Designing a minibinder against multiubiquitin

The target was multiubiquitin from Actinomycetes, possibly a single domain of it.

Target sequence: MTTVNFRNALTDSYQQVEVQPGQTVQQAVEASGLIAAGNRFSVRDKDGQVVDNRDATEFAGRTLSVGLQGDDVVGG

Starting binder: HEEMLREALEQLSSSYAKQAFKQLYQEMQGMSPEKVERVLRNVRRNFRRRGLSREFRKFERLFRRLLRAARAQ

Predicted starting complex, target first:
Amino acid sequence: MTTVNFRNALTDSYQQVEVQPGQTVQQAVEASGLIAAGNRFSVRDKDGQVVDNRDATEFAGRTLSVGLQGDDVVGG
Amino acid sequence: HEEMLREALEQLSSSYAKQAFKQLYQEMQGMSPEKVERVLRNVRRNFRRRGLSREFRKFERLFRRLLRAARAQ
């Protein structure tokens, strides 16, 4: 069982999410329900790099930060 | 409570603030008083980094009002 820890950057809360090969980080966050419907988000590693489109299993056992997007511009 | 949510969103001017408010609304269930204070400190920090300190004051007022209403039920 492969899991990733997602930290909600806004609330400093954590959720452990099971992930599968071929599932992107973005898809894992969407499936988890961590982010309210209609909110836009990006996911960053510890170095601040956006990792949304990476295979989520690359981050097994690690913590990723999920931050809300405030404007229409992503990654700005 | 949904009417209060809609009214609060109308009073916030920043897209980021509106999204943050919806996020807290989803997560407010089960927050202890201590958790609420920690969360709001973190939200204030995030708003400050984005130049939204004035918006945060309105955000906090609106959220505490909504939270009080939700706990009364």

All structures and binding effects here were computed, so they are presumably reasonable estimates, but none was measured.

The first variant was Y16A/A20I/N42F. In the starting binder, the initial reference, Tyr16 rested against target Leu68 and Gly70, Ala20 touched target Leu10, and Asn42 hydrogen-bonded to the target backbone at Ala9 and Leu10. Predicted binding was reduced, and the swaps were dropped. Ala16 kept little contact, Phe42 traded hydrogen bonds for packing, and Ile20 met target Leu10 while binder Gln23 and Leu24 lost it. Any of these changes could have contributed.

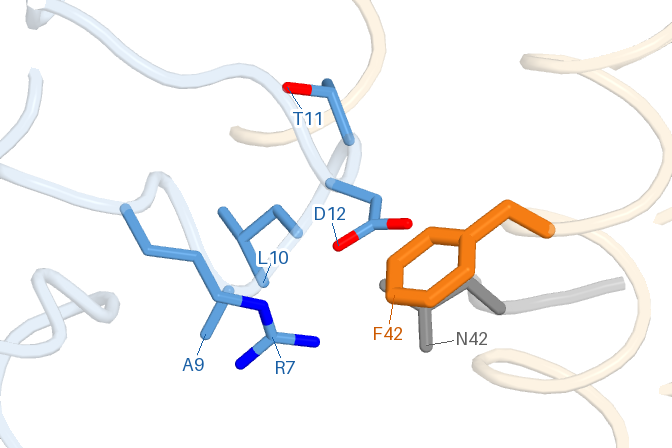
N42F beside target Arg7 and Ala9 to Asp12, with the old side chain gray, the new one orange and target residues blue. These views use one predicted model apiece and draw its polar contacts as dashes; a bond that most other predictions lack is treated as absent in the text.

In S14L/Q29P/K35R, the binder's loop residues Ser14 and Gln29 had no lasting target contacts, while Lys35 on helix 3 grazed target Thr11 and Ser13. The combination was computed to be favorable and became the reference. Arg35 hydrogen-bonded to the backbone of target Thr11, Leu14 met target Asp72, and binder Asn46 settled against target Leu10; Pro29 stayed clear. Arginine's longer reach may have helped, though no swap was isolated.

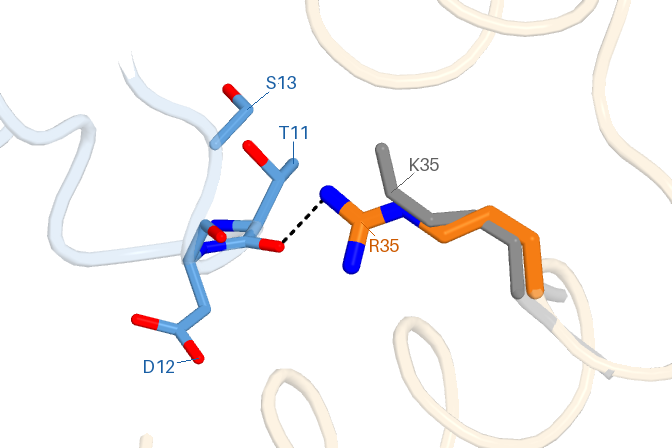
K35R near target Thr11, Asp12 and Ser13.

N42R replaced the helix 3 asparagine that bonded to the backbone of target Ala9 and Leu10. Predicted binding was essentially unchanged, so the reference stayed. Arg42 kept the Leu10 bond and formed a salt bridge with target Asp12, but binder Gln23 and Asn46 lost their packing against Leu10. Gains and losses may have cancelled.

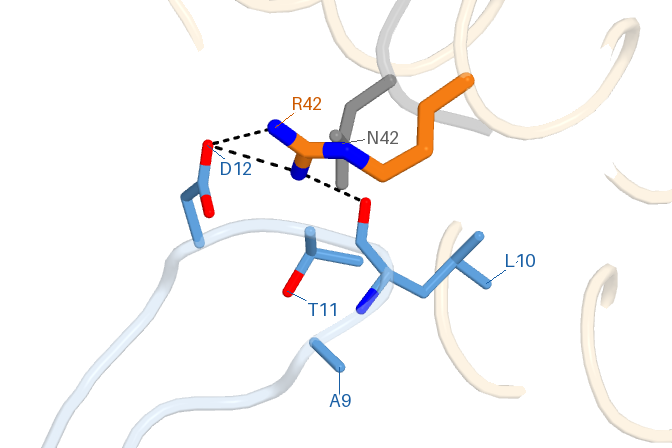
N42R with target Ala9, Leu10, Thr11 and Asp12.

One helical turn along, N46K changed a residue lying against target Leu10. By the model, this variant was about as likely to bind, and it was not kept. Lys46 touched the same leucine, its charge apparently finding no partner.

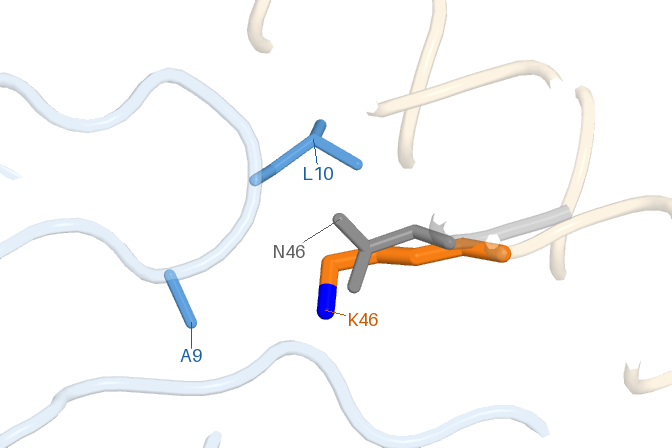
N46K beside target Ala9 and Leu10.

N46H replaced that same asparagine next to target Leu10. This swap was predicted to strengthen binding and was carried forward. His46 lay against both target Ala9 and Leu10 and hydrogen-bonded to the Ala9 backbone. Its ring probably suited this loop by offering a flat surface and a polar nitrogen together.

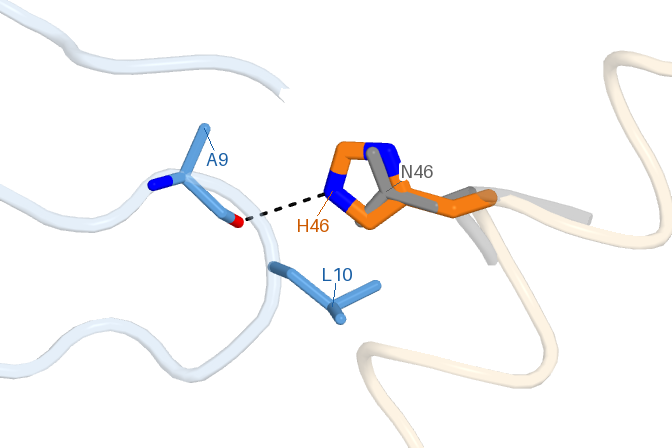
N46H beside target Ala9 and Leu10.

Next came S15P/Y16F/R35K. Binder Ser15 had touched target Asp72, Tyr16 had leaned on target Leu68, and Arg35 had bonded to the backbone of target Thr11. Predicted binding was greatly reduced, and the reference held. Pro15 still met Asp72, but Phe16 and Lys35 only brushed the target. The lost contacts may have mattered, as may proline's constraint on the backbone of helix 2.

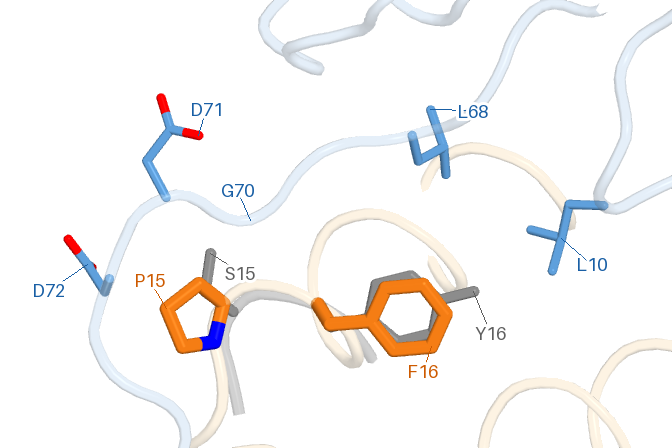
Y16F and S15P with target Leu10, Leu68 and Gly70 to Asp72.

Q26Y/E27L/R50I replaced three polar binder residues. Gln26 had bonded to the target backbone at Gly33 and Leu34, Glu27 had bonded to target Asn8, Thr11 and Ser13, and Arg50 had skimmed target Leu68 and Asp71. The variant was computed to be strongly unfavorable and was discarded. The binder could no longer be placed reliably, leaving its new contacts unknown. Losing the hydrogen bonds of Gln26 and Glu27 was a plausible cause.

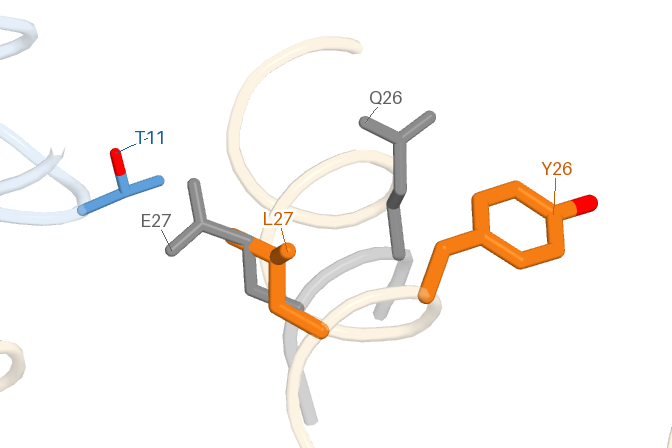
E27L and Q26Y near target Thr11, with the old binder overlaid on the new pose.

Q19N shortened a helix 2 side chain by one methylene. Gln19 had nestled against target Asn39, with a backbone hydrogen bond there, and also bonded to the backbone of target Arg40. The swap was predicted to weaken binding sharply, so glutamine stayed. Asn19 retained the Asn39 contacts but bonded to the backbone of target Gln69 instead of Arg40. Since the amide group was preserved, reach probably mattered, although the modest contact changes did not fully explain so large an effect.

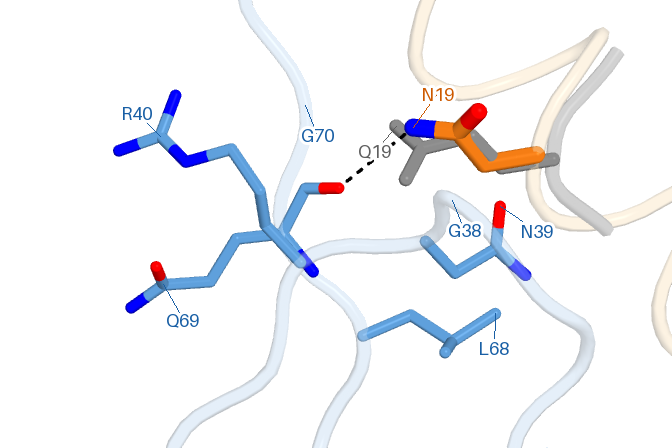
Q19N among target Gly38 to Arg40 and Leu68 to Gly70.

Before L14S/K22R/N42R, binder Leu14 no longer had a stable contact, Lys22 grazed target Ala36 to Asn39, and Asn42 bonded to the backbone of target Ala9 and Leu10. Predicted binding was improved, and all three swaps entered the reference. Ser14 stayed off the target, while Arg22 hydrogen-bonded to target Asn39. Arg42 preserved the backbone bonds and met target Asp12, though it approached the like charge of target Arg7. Because N42R alone had made little difference earlier, Arg22 was a plausible contributor, but it was never tested separately.

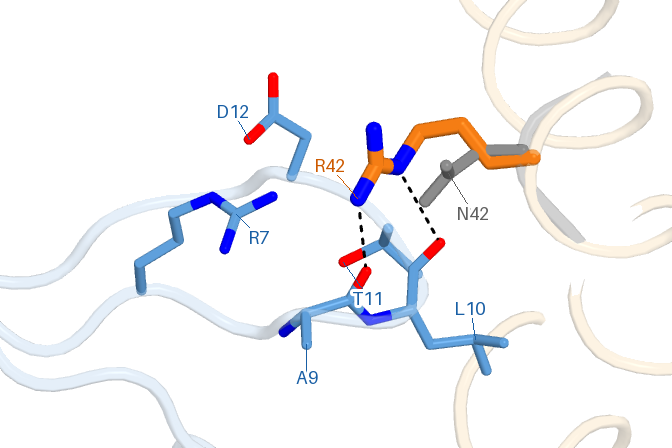
N42R with target Arg7 and Ala9 to Asp12.

S15R/R35L/R50N changed Ser15 and Arg35, which bonded to the target backbone at Asp72 and Thr11 respectively, and Arg50, which lightly touched target Leu68 and Gly70. By the model, the variant was less likely to bind, and it was set aside. Arg15 engaged target Asp71 but sat near positively charged target Arg40, Leu35 lost contact, and Asn50 remained marginal. Charge repulsion or the missing Thr11 bond could have been responsible.

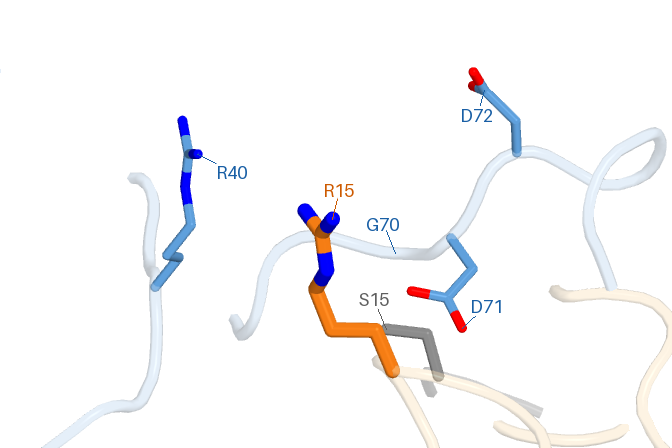
S15R near target Arg40, Gly70, Asp71 and Asp72.

Q19H/A20F/Q23I altered the middle of helix 2. Gln19 had bonded to target Asn39, Arg40, Gln69 and Gly70, and Ala20 had brushed target Leu10 and Leu68. Gln23 had rested on target Leu10 and Ile35 while bonding to Leu34, Ala36 and Asn39. Predicted binding was severely reduced, and nothing was kept. No dependable arrangement of the complex emerged. Isoleucine cannot supply glutamine's side-chain hydrogen bonds, and phenylalanine may have crowded the interface.

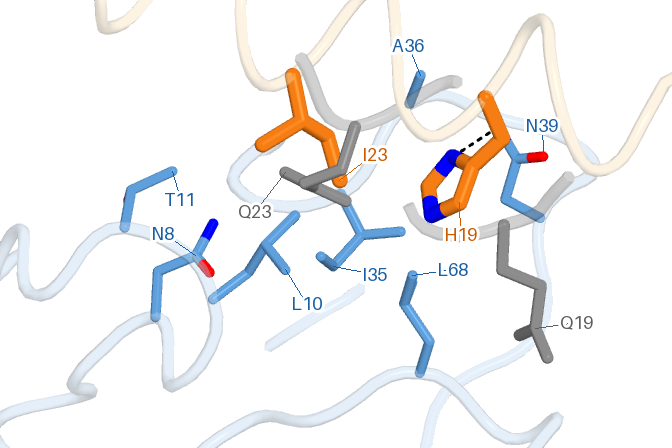
Q23I and Q19H with target residues including Leu10, Ile35, Ala36 and Asn39.

R41Q changed a helix 3 residue with no regular target partner. The swap was computed to be roughly neutral and was not adopted. Gln41 also stayed clear of the target, which probably explained the indifference, although binder His46 regained packing against target Ala9.

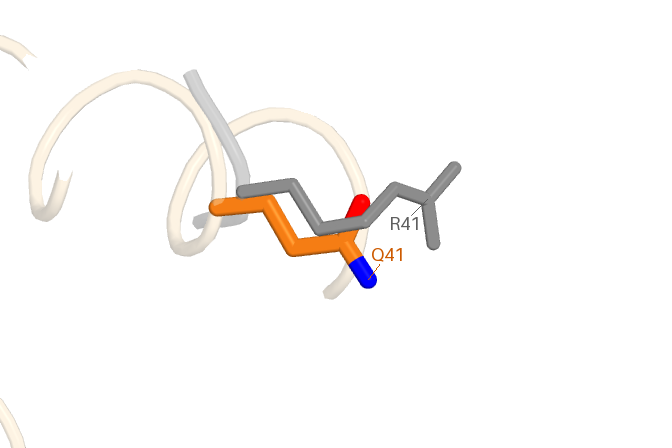
R41Q, with no target residue close enough to be drawn.

Q19H/Q26L/R42L replaced three binder residues that bonded to target backbone: Gln19 at Arg40, Gln69 and Gly70, Gln26 at Gly33 and Leu34, and Arg42 at Ala9 and Leu10. Together the swaps were predicted to weaken binding, leaving the reference in place. His19 bonded only to target Asn39 and Gln69, while Leu26 and Leu42 simply rested against target Ala36 and Thr11 respectively. Binder Arg22 also lost its Asn39 bond. Nonpolar contact seemed a poor substitute for these polar links.

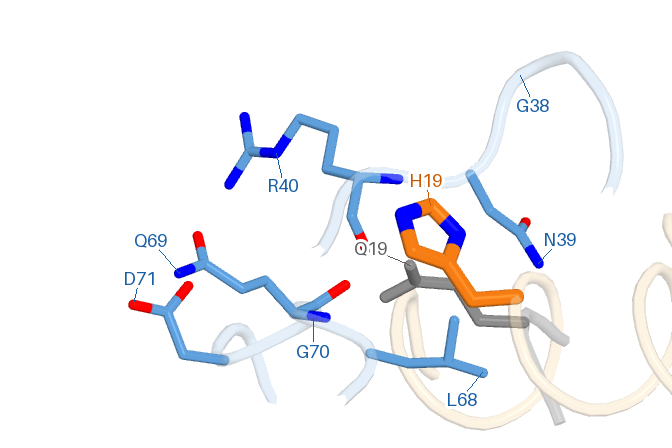
Q19H among target Gly38 to Arg40 and Leu68 to Asp71.

In Y16F/G30S/R44K, only Tyr16 had been touching the target, and by now only faintly, at Leu10, Leu68 and Gly70. Predicted binding was about the same, and the reference was retained. Phe16 remained peripheral, and Ser30 and Lys44 found no partners. The tyrosine hydroxyl thus looked dispensable here, suggesting that Y16F alone might not explain the earlier S15P/Y16F/R35K result.

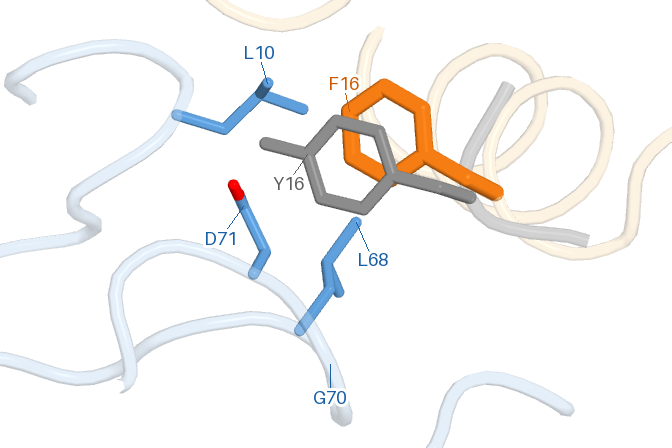
Y16F near target Leu10, Leu68, Gly70 and Asp71.

Q23T/R35K/L52M involved Gln23, which spanned target Leu10, Leu34 to Ala36 and Asn39; Arg35, bonded to target Thr11; and Leu52 on helix 4, outside the interface. The model made this variant far less likely to bind, and it was dropped. Thr23 kept Leu10 and Asn39 but lost the Leu34 to Ala36 stretch. Since Lys35 preserved the Thr11 bond and Met52 stayed off the target, the shorter residue at position 23 was the likeliest cause.

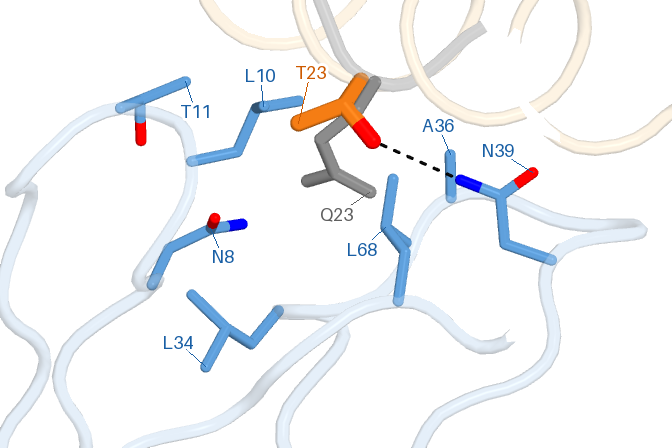
Q23T with target residues including Leu10, Leu34, Ala36 and Asn39.

S15T/A20Y/L24H replaced Ser15, bonded to the backbone of target Asp72, along with Ala20 and Leu24, both in light contact with target Leu10. The set was computed to be highly unfavorable and was rejected. The binder's placement was too uncertain to read contacts from. Tyrosine may have been too bulky at position 20, where every enlargement had accompanied a predicted loss, though always alongside other swaps.

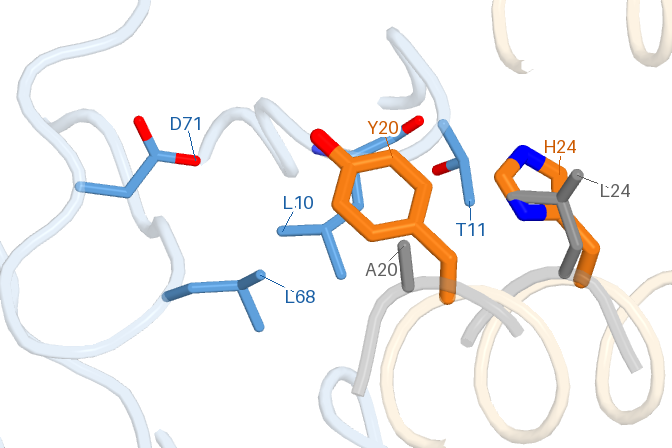
A20Y and L24H near target Leu10, Thr11, Leu68 and Asp71.

R6E reversed a charge on binder helix 1, where Arg6 had no persistent target contact. Predicted binding was effectively unchanged, and arginine stayed. Glu6 found no partner either, presumably lying too far away for its charge to matter.

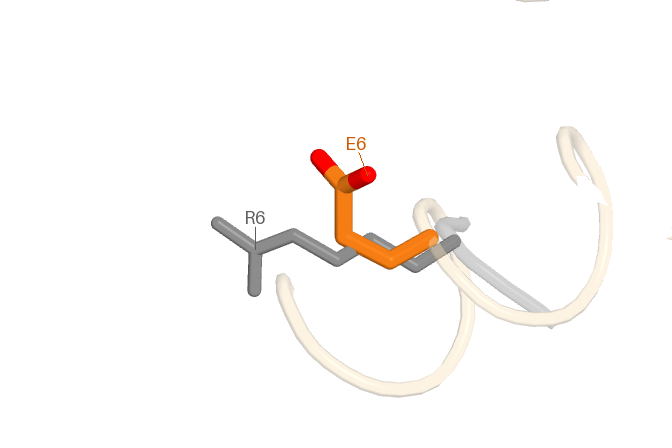
R6E, with no target residue within drawing range.

The best design overall was the reference established by L14S/K22R/N42R. With position 14 back to serine, it differed from the start by K22R/Q29P/K35R/N42R/N46H. Its predicted binding was greatly improved over the start, and its interface was modelled with confidence.

Final binder: HEEMLREALEQLSSSYAKQAFRQLYQEMPGMSPERVERVLRRVRRHFRRRGLSREFRKFERLFRRLLRAARAQ

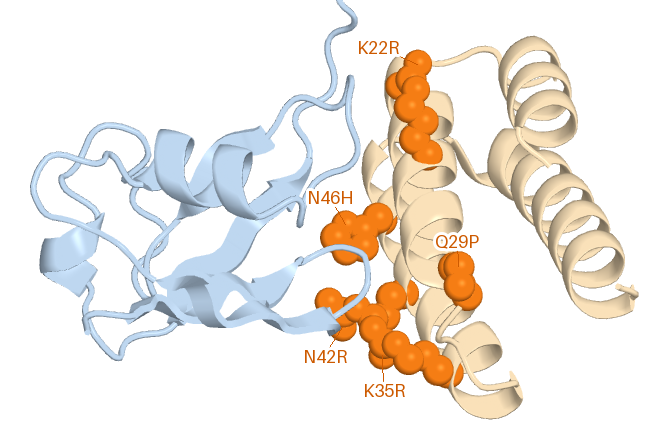
The final complex, with the target pale blue, the binder pale orange and side chains that differ from the start as orange spheres.

The predictions favored a binder that hydrogen-bonded to the target's exposed loop backbone while packing around target Leu10 and Thr11. On binder helix 2, that meant glutamines at 19, 23 and 26, with Glu27 bonding to target Thr11 and Ser13, Arg22 to target Asn39, and Ser15 to target Asp72. On helix 3, histidine at 46 was the only gain traced to a single swap. Arg35 and either arginine or asparagine at 42 supplied further backbone bonds, while Val39 and Val43 provided packing. Binder positions 6, 30, 41 and 44 tolerated the swaps tried.

The predictions argued most directly against shortening binder Gln19. With less certainty, because the swaps came in groups, they also disfavored shortening Gln23, enlarging Ala20, replacing Ser15, and putting hydrophobic side chains where polar ones bonded to the target's loops.